The target was the ribosomal silencing factor RsfS from Clostridia.

Target sequence: MENMISLKDVSAEELAKEITKLLLEKKAQNVKLFDVREKTSVTDFYVNVTGRSGTQVSALADDVAEYTEERDRRPLRIEGRAGNSWLLVDYGDVIVNVFDKPSREFYNFDRHLPEESELDISELVCEVDKKFEINNAKE

Starting minibinder sequence: MSEEEKEKLEYLRTIFRRMLEKGWIKSKEELDKIISSNDIDKLLDKYVEIARKNNDPDAAIGVVTMVVLGGTPEEVHKRVKKLLQ

Co-folded model of the target and the binder:
């Protein structure tokens, strides 16, 4: 069990990376992280993921909100509950977009972001994979 | 004004304040003129104007549209296309 670390005063980049790791642990698909601090007025980071179903879309958004609320970081708003095809969780300096697959493809959110803004998450993936191996290891 | 409308106004005003910080709005006086309005549609149009001038990605306009107007992905896409005309 990990130590609970407060997220109240962490940087936007640190918050976005923690959320990305959580979403990877929760088996979100097509996980991408974008640093848009120099590109947009709306936020500093986007975390974009795909859920396998409307149920998973809702569950992933709720998991993110619960995780950060437990660590002193309440989202400002959650939008999209009427449809569960696109939910967004807004922290101000981080926005998490959770799409089902048809909505991700239709809206094509990632294509409208500069390619250079996408961060390499391979280290985060490795951290999550390592944690998975430890949790599944038998003693 | 409803609590929902107040929240949408404050959301847009927060974005305009970030625009001042980024130099997309040149002065506090300009900011104050913009955010003195309570007309959500006018503020959204103004957001798009400044965002396009400063090359804010279309994805950002989509997020703002979603927060302010709501809707399905298809409805948001249609509104974004109209706003970008």
């Amino acid at each position: 069990m990990e130590n609970m670390i407060s997220l109240k005063d962490v940087s936007a980049e640190e918050l976005a990376k923690e959320i990305t790791k959580l979403l990877l642990e929760k088996k979100a698909q097509n996980v991408k992280l974008f640093d848009v601090r120099e590109k947009t007025s709306v936020t500093d980071f986007y975390v974009n993921v795909t859920g396998r179903s409307g149920t998973q879309v809702s569950a992933l958004a709720d998991d993110v909100a619960e995780y950060t609320e437990e660590r002193d970081r309440r989202p400002l708003r959650i939008e999209g509950r009427a449809g569960n095809s696109w939910l967004l969780v807004d922290y101000g300096d981080v926005i998490v977009n959770v799409f089902d697959k048809p909505s991700r493809e239709f809206y094509n959110f990632d294509r409208h972001l500069p390619e250079e803004s996408e961060l390499d998450i391979s280290e985060l993936v490795c951290e999550v994979d390592k944690k998975f191996e430890i949790n599944n290891a038998k003693e | 004004m409803s609590e929902e409308e107040k929240e949408k106004l404050e959301y847009l005003r927060t974005i305009f304040r970030r625009m001042l910080e980024k130099g997309w709005i040149k002065s506090k006086e300009e900011l104050d003129k913009i955010i003195s309005s309570n007309d959500i549609d006018k503020l959204l149009d103004k957001y798009v104007e400044i965002a396009r001038k400063n090359n804010d990605p279309d994805a950002a306009i989509g997020v703002v549209t979603m927060v302010v107007l709501g809707g399905t992905p298809e409805e948001v896409h249609k509104r974004v296309k109209k706003l970008l005309q």

All structures and outcomes described here were computed, so every comparison of binding is a prediction rather than a measurement.

The first mutant was A59V, in binder helix 4, where Ala59 rested against the target's Phe109, His112 and Leu113. With this mutation, the binder was predicted to bind more strongly. Val59 kept Phe109 and Leu113, although both it and the binder's Asp58 lost touch with His112. The larger nonpolar side chain probably filled this hydrophobic patch better. A59V became the current lead.

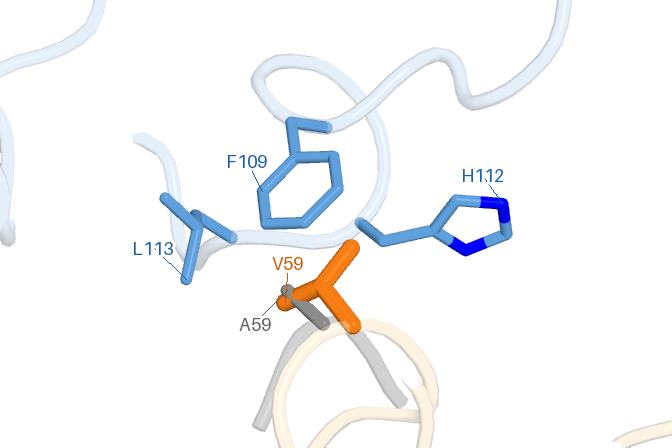
A59V beside the target's Phe109, His112 and Leu113, with the old side chain in gray, the new one in orange and target residues in blue. In every panel, a dashed line is a polar contact in that particular model; the description keeps to bonds found in a majority of the models.

V67A shortened a helix 4 residue that lay against the target's Arg77 and Leu88. For this mutant, the modelled interface bound far worse. No reliable pose emerged, so new contacts could not be assigned. Removing valine's branches may have left a gap over the target's strands. Val67 was retained.

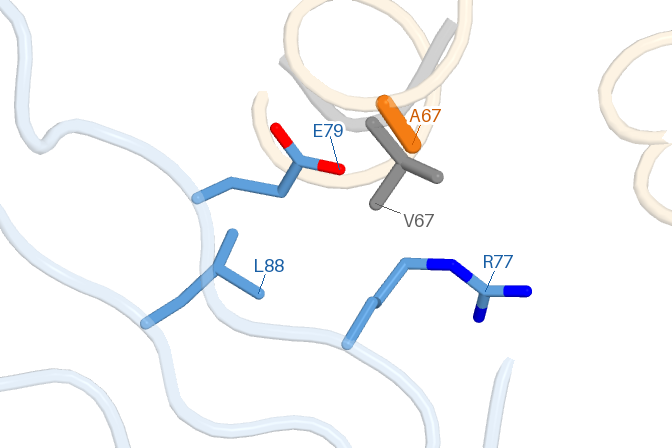
V67A with the target's Arg77, Glu79 and Leu88.

R18T altered helix 1, where Arg18 hydrogen-bonded to the backbone of the target's Val42 and Gly92. Were the binder to take on R18T, the expected result would be a large loss of binding. The mutant could not be placed on the target with confidence. Threonine may have been too short to reach these loops, and its branching near the backbone suits helices poorly. The current lead stood.

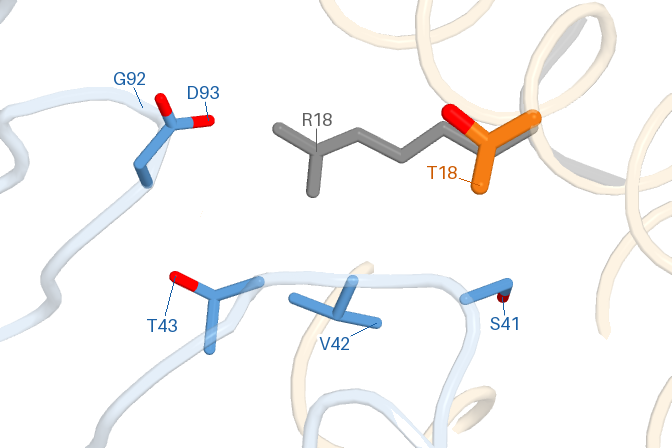
R18T, laid onto the earlier design's pose, with the target's Ser41, Val42, Thr43, Gly92 and Asp93.

A60S added a hydroxyl to a helix 4 residue that touched the target's Val42. According to the structural model, it greatly increased binding. Ser60 stayed against Val42 and formed hydrogen bonds to the target's Thr40 and Tyr46, while the binder's Asp58 regained His112. Serine apparently satisfied nearby polar groups while adding very little bulk. The current lead now carried A59V+A60S.

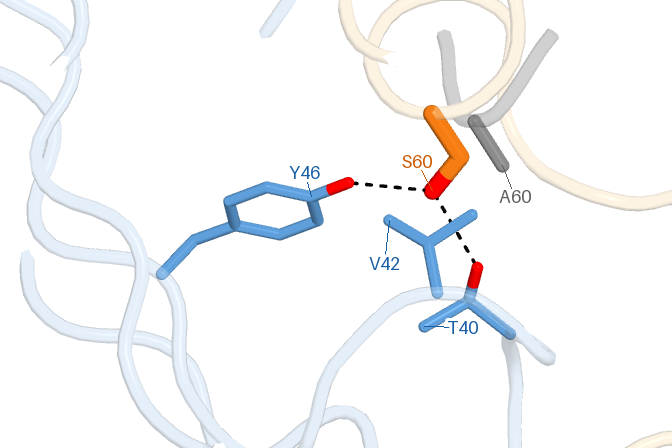
A60S with the target's Thr40, Val42 and Tyr46.

I15S replaced a helix 1 isoleucine that leaned on the target's Ser41. Of the two, the current lead was by far the better predicted binder. Ser15 only grazed Ser41, and the binder's Tyr47 traded its packing on the target's Val42 for a hydrogen bond to Ser41. Isoleucine's nonpolar bulk probably helped seat this target loop, and it was kept.

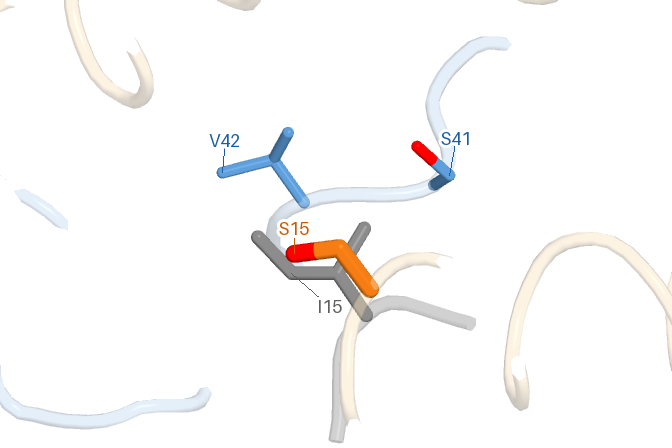
I15S with the target's Ser41 and Val42.

S60N+V63Q changed two helix 4 residues: Ser60, which bonded to the target's Thr40 and Tyr46 and touched Val42, and Val63, which sat on the target's Leu88. Carrying both, the binder formed a far weaker predicted interaction than the current lead. Asn60 kept the hydrogen bonds but left Val42. Gln63 lay against the target's Trp86, Leu88 and Ile95 and bonded to Asn97, while the binder's Asp56 lost its bond to the target's Ser41. Crowding at 60 or an amide in nonpolar surroundings at 63 could have been responsible, but the two were not separated. Neither was kept.

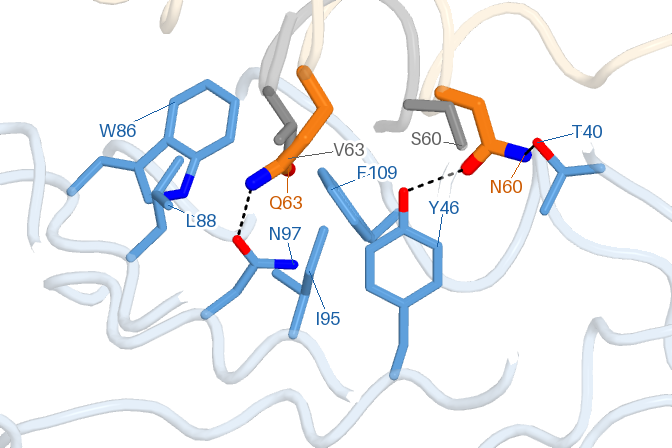
S60N+V63Q with the target's Thr40, Tyr46, Trp86, Leu88, Ile95, Asn97 and Phe109.

R18Q returned to Arg18, which in the current lead touched the target's Thr43 and formed a salt bridge with Asp44. With this mutation, the binder was expected to bind about as strongly. Gln18 gave up the salt bridge and rested on the target's Ser41. Set beside R18T, this suggested that a long, helix-friendly side chain mattered more than positive charge. Without a gain, Arg18 stayed.

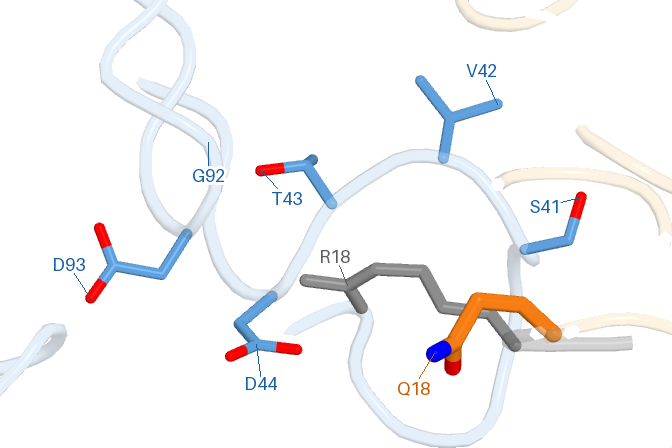
R18Q with the target's Ser41, Val42, Thr43, Asp44, Gly92 and Asp93.

I15Q put an amide in place of Ile15, the helix 1 contact with the target's Ser41. For this mutant, the computed interface bound worse. Gln15 merely brushed the target's Ser41 and Val42, and the binder's Met19, Tyr47 and Asp56 lost contacts with the same loop. Both polar replacements had now fallen short, which pointed to a need for hydrophobic bulk. The mutation was dropped.

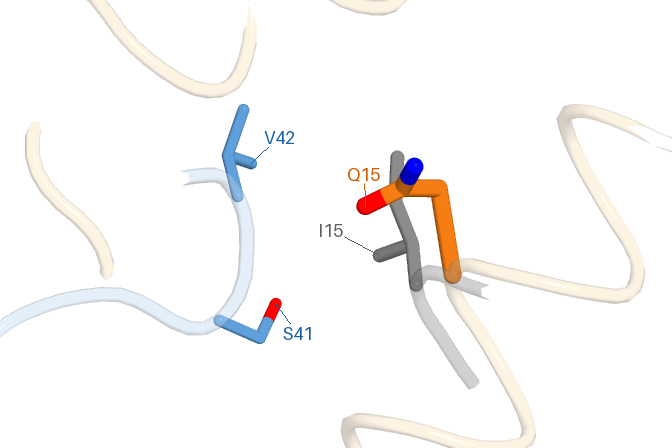
I15Q with the target's Ser41 and Val42.

D56L+K81Y combined changes in the loop before helix 4 and in helix 5. Asp56 hydrogen-bonded to the target's Thr40 and Ser41, whereas Lys81 had no consistent partner on the target. Were the binder to adopt the pair, the predicted result would be a large loss of binding. Leu56 scarcely reached the target's Lys39, Tyr81 found no lasting contact, and the binder's Met19 and Lys22 no longer packed on Ser41. Leucine's inability to replace the aspartate's hydrogen bonds was the likelier cause, though neither mutation was tested alone. Both were discarded.

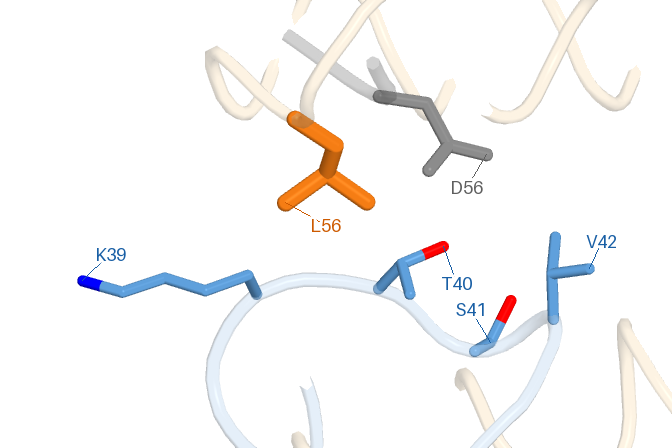
D56L with the target's Lys39, Thr40, Ser41 and Val42.

Y11E replaced a helix 1 tyrosine that lay against the target's Arg77. According to the structural model, it sharply decreased binding. Glu11 lost that packing and came close to the target's Asp90. An acid might seem a good partner for arginine, but here it probably met repulsion from Asp90 while giving up a broad aromatic surface. Tyr11 remained.

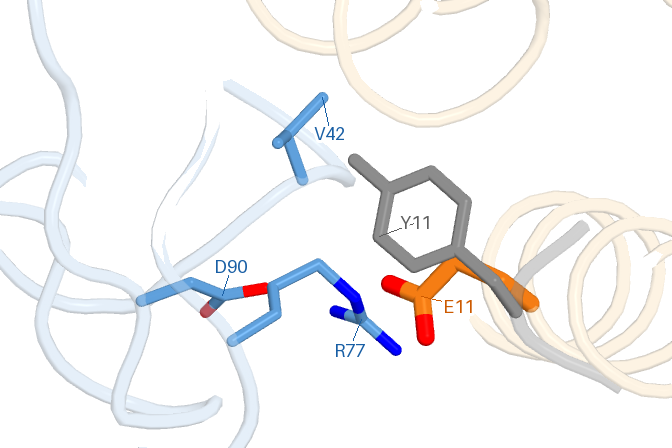
Y11E with the target's Val42, Arg77 and Asp90.

V63R introduced a long, charged side chain where Val63 of helix 4 met the target's Leu88. Between this mutant and the current lead, the predicted advantage lay heavily with the current lead. Arg63 formed salt bridges with the target's Glu79 and Asp90 and touched Val42, Leu88 and Ile95, but it also approached the like-charged Arg77. Contacts shifted along helix 4, suggesting that the cost of burying so large a charged group outweighed the salt bridges. Val63 was kept.

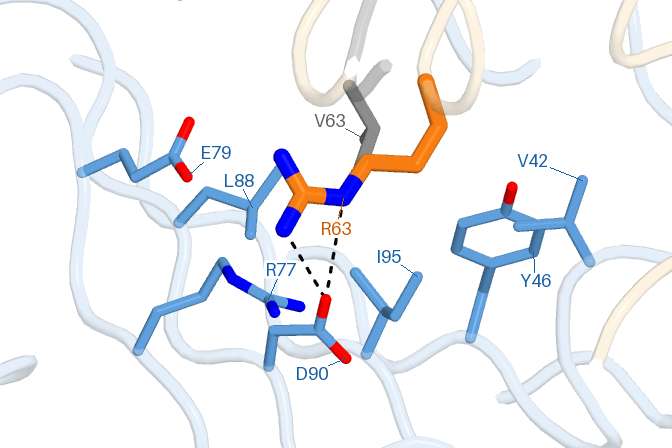
V63R with the target's Val42, Tyr46, Arg77, Glu79, Leu88, Asp90 and Ile95.

Y11H placed a smaller, more polar ring at Tyr11, the helix 1 partner of the target's Arg77. Carrying Y11H, the binder formed a modelled interaction much weaker than that of the current lead. His11 still lay on Arg77 and even hydrogen-bonded to it, although the binder's Asp58 and Val59 lost the target's His112 and Tyr46, respectively. The local contacts did not explain the drop, but a larger, less polar ring may have been needed. The current lead was unchanged.

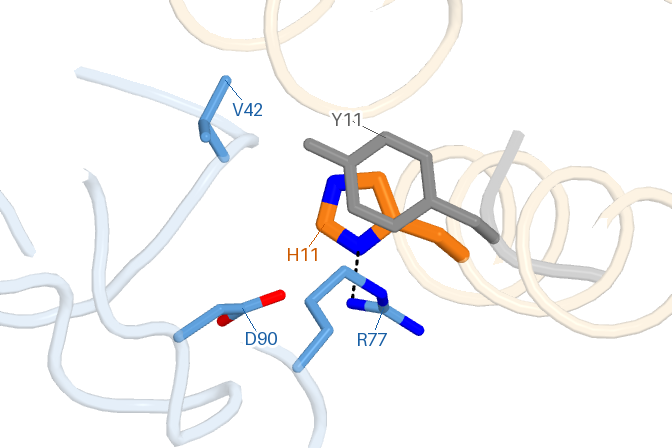
Y11H with the target's Val42, Arg77 and Asp90.

D58L+S60E altered the start of helix 4, where Asp58 hydrogen-bonded to the target's His112 and Ser60 to Thr40 and Tyr46. With these mutations, the binder was predicted to bind far less strongly. Leu58 had no stable target contact. Glu60 kept serine's partners and added bonds to the backbone of the target's Ser41 and Val42, but the binder's Asp56 lost its bond to Thr40 and Tyr47 left Val42. A large acid may have crowded the site, although its effect was not isolated. The pair was set aside.

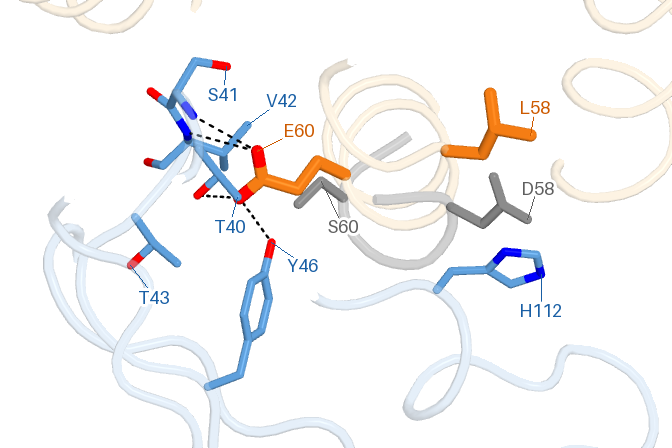
D58L+S60E with the target's Thr40, Ser41, Val42, Thr43, Tyr46 and His112.

V64W enlarged a helix 4 residue that touched the target's Val42. For this mutant, the predicted interface bound much worse. Trp64 reached no partner beyond Val42, while the binder's Val59, Met66 and Thr72 lost the target's Tyr46, Leu88 and Ala82, respectively. The indole probably wedged helix 4 out of its close fit. Val64 stayed.

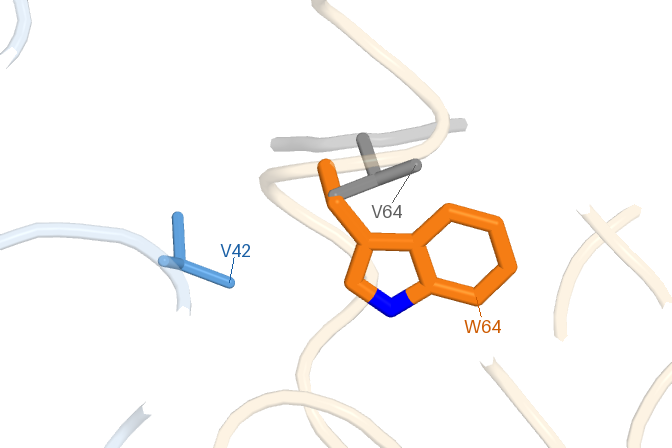
V64W with the target's Val42.

Y11F removed the hydroxyl from Tyr11, whose ring met the target's Arg77. Were the binder to take on Y11F, essentially no change in binding would be expected. Phe11 lay on Arg77 as tyrosine had. Together with the glutamate and histidine mutants, this suggested that the six-membered aromatic ring mattered and the hydroxyl was dispensable. The current lead kept Tyr11.

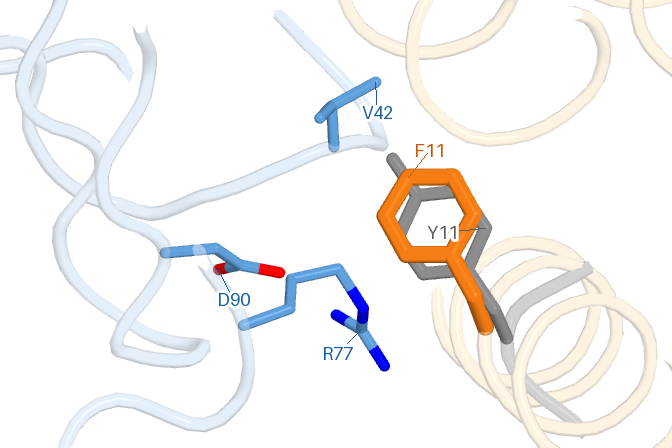
Y11F with the target's Val42, Arg77 and Asp90.

D58L+P73G changed Asp58, the helix 4 partner of the target's His112, and Pro73, which sat at the start of helix 5 against the target's Gly83 and Trp86. According to the structural model, the pair increased binding. Leu58 settled against the target's Phe106, Tyr107 and Asp110, while Gly73 only skimmed Ser85 and Trp86. The binder's Val59 moved from the target's Phe109 to Tyr107, and Val63 gained Trp86. Leucine may have suited the aromatic face of the target's helix, and glycine may have let the binder adjust, but neither could be credited alone. The result also cast more suspicion on S60E in the earlier D58L pairing. Both mutations joined the current lead.

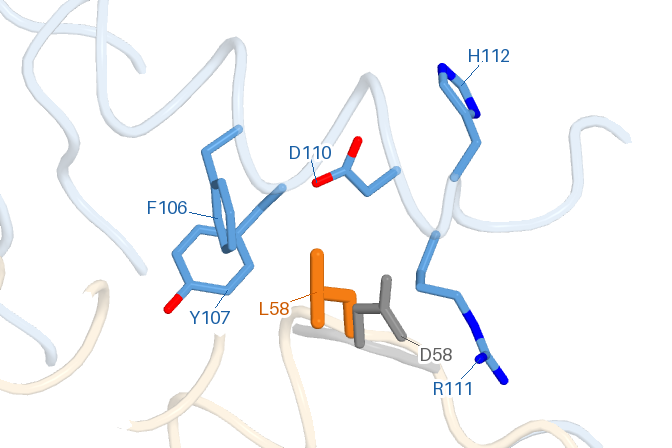
D58L with the target's Phe106, Tyr107, Asp110, Arg111 and His112.

K22H altered the end of helix 1, where Lys22 bonded to the backbone of the target's Arg37 and Thr40 and lay along Thr40 and Ser41. Neither the mutant nor the current lead was clearly the better predicted binder. His22 touched and hydrogen-bonded to Ser41, while the binder's Met19 and Asp56 lost their contacts with that residue. One polar attachment to the loop seemed able to stand in for another. Lys22 was retained.

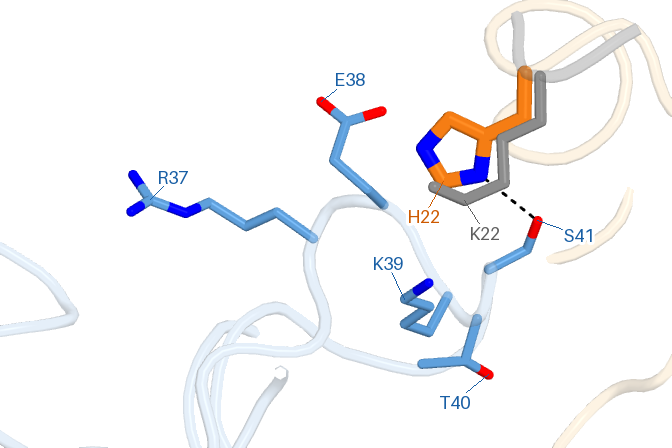
K22H with the target's Arg37, Glu38, Lys39, Thr40 and Ser41.

V76I added a carbon to a helix 5 residue resting on the target's Trp86. Carrying it, the binder formed a predicted interaction that roughly matched that of the current lead. Ile76 stayed on Trp86. The binder's Val59 moved back from the target's Tyr107 to Phe109, and Leu58 lost Phe106 and Tyr107. Either branched nonpolar residue apparently covered the tryptophan adequately, and the mutation was not adopted.

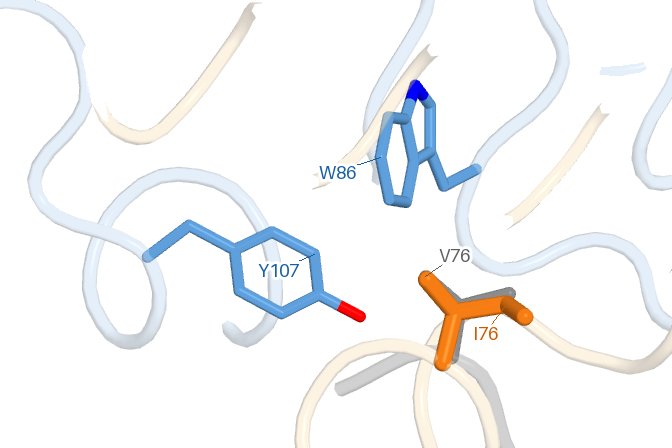
V76I with the target's Trp86 and Tyr107.

The best design overall carried D58L+A59V+A60S+P73G. Its interface was modelled with confidence, and it was predicted to bind far better than the starting minibinder.

Final sequence: MSEEEKEKLEYLRTIFRRMLEKGWIKSKEELDKIISSNDIDKLLDKYVEIARKNNDPLVSIGVVTMVVLGGTGEEVHKRVKKLLQ

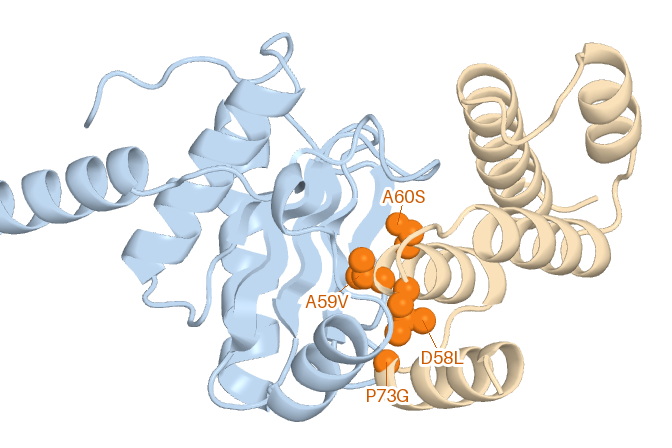
The final complex, with the target in pale blue, the binder in pale orange and side chains that differ from the start as orange spheres.

The predictions favored a binder that held the target's Thr40–Val42 loop with both hydrogen bonds and close packing. Small, polar Ser60 supplied the largest gain, bonding to the target's Thr40 and Tyr46, and Asp56 bonded to Thr40 and Ser41. Around them, binder position 15 favored nonpolar bulk, 64 a compact valine and 18 a long arginine or glutamine, while 22 accepted lysine or histidine.

Over the target's strands, the predictions favored binder Val63 on Leu88, with Val67 and a tyrosine or phenylalanine at 11 against Arg77, and valine or isoleucine at 76 on Trp86. Near the target's Phe106, Tyr107 and Leu113, they favored nonpolar Val59 and, as a pair with Gly73, Leu58.

They disfavored shrinking the binder's Val67, polar residues at 15, threonine at 18, glutamate or histidine at 11, and bulky side chains at 63 or 64. Enlarging Ser60 or replacing Asp56 also looked unfavorable, though only in double mutants. Extra hydrogen bonds and salt bridges did not improve predicted binding when they came with an apparently poorer fit.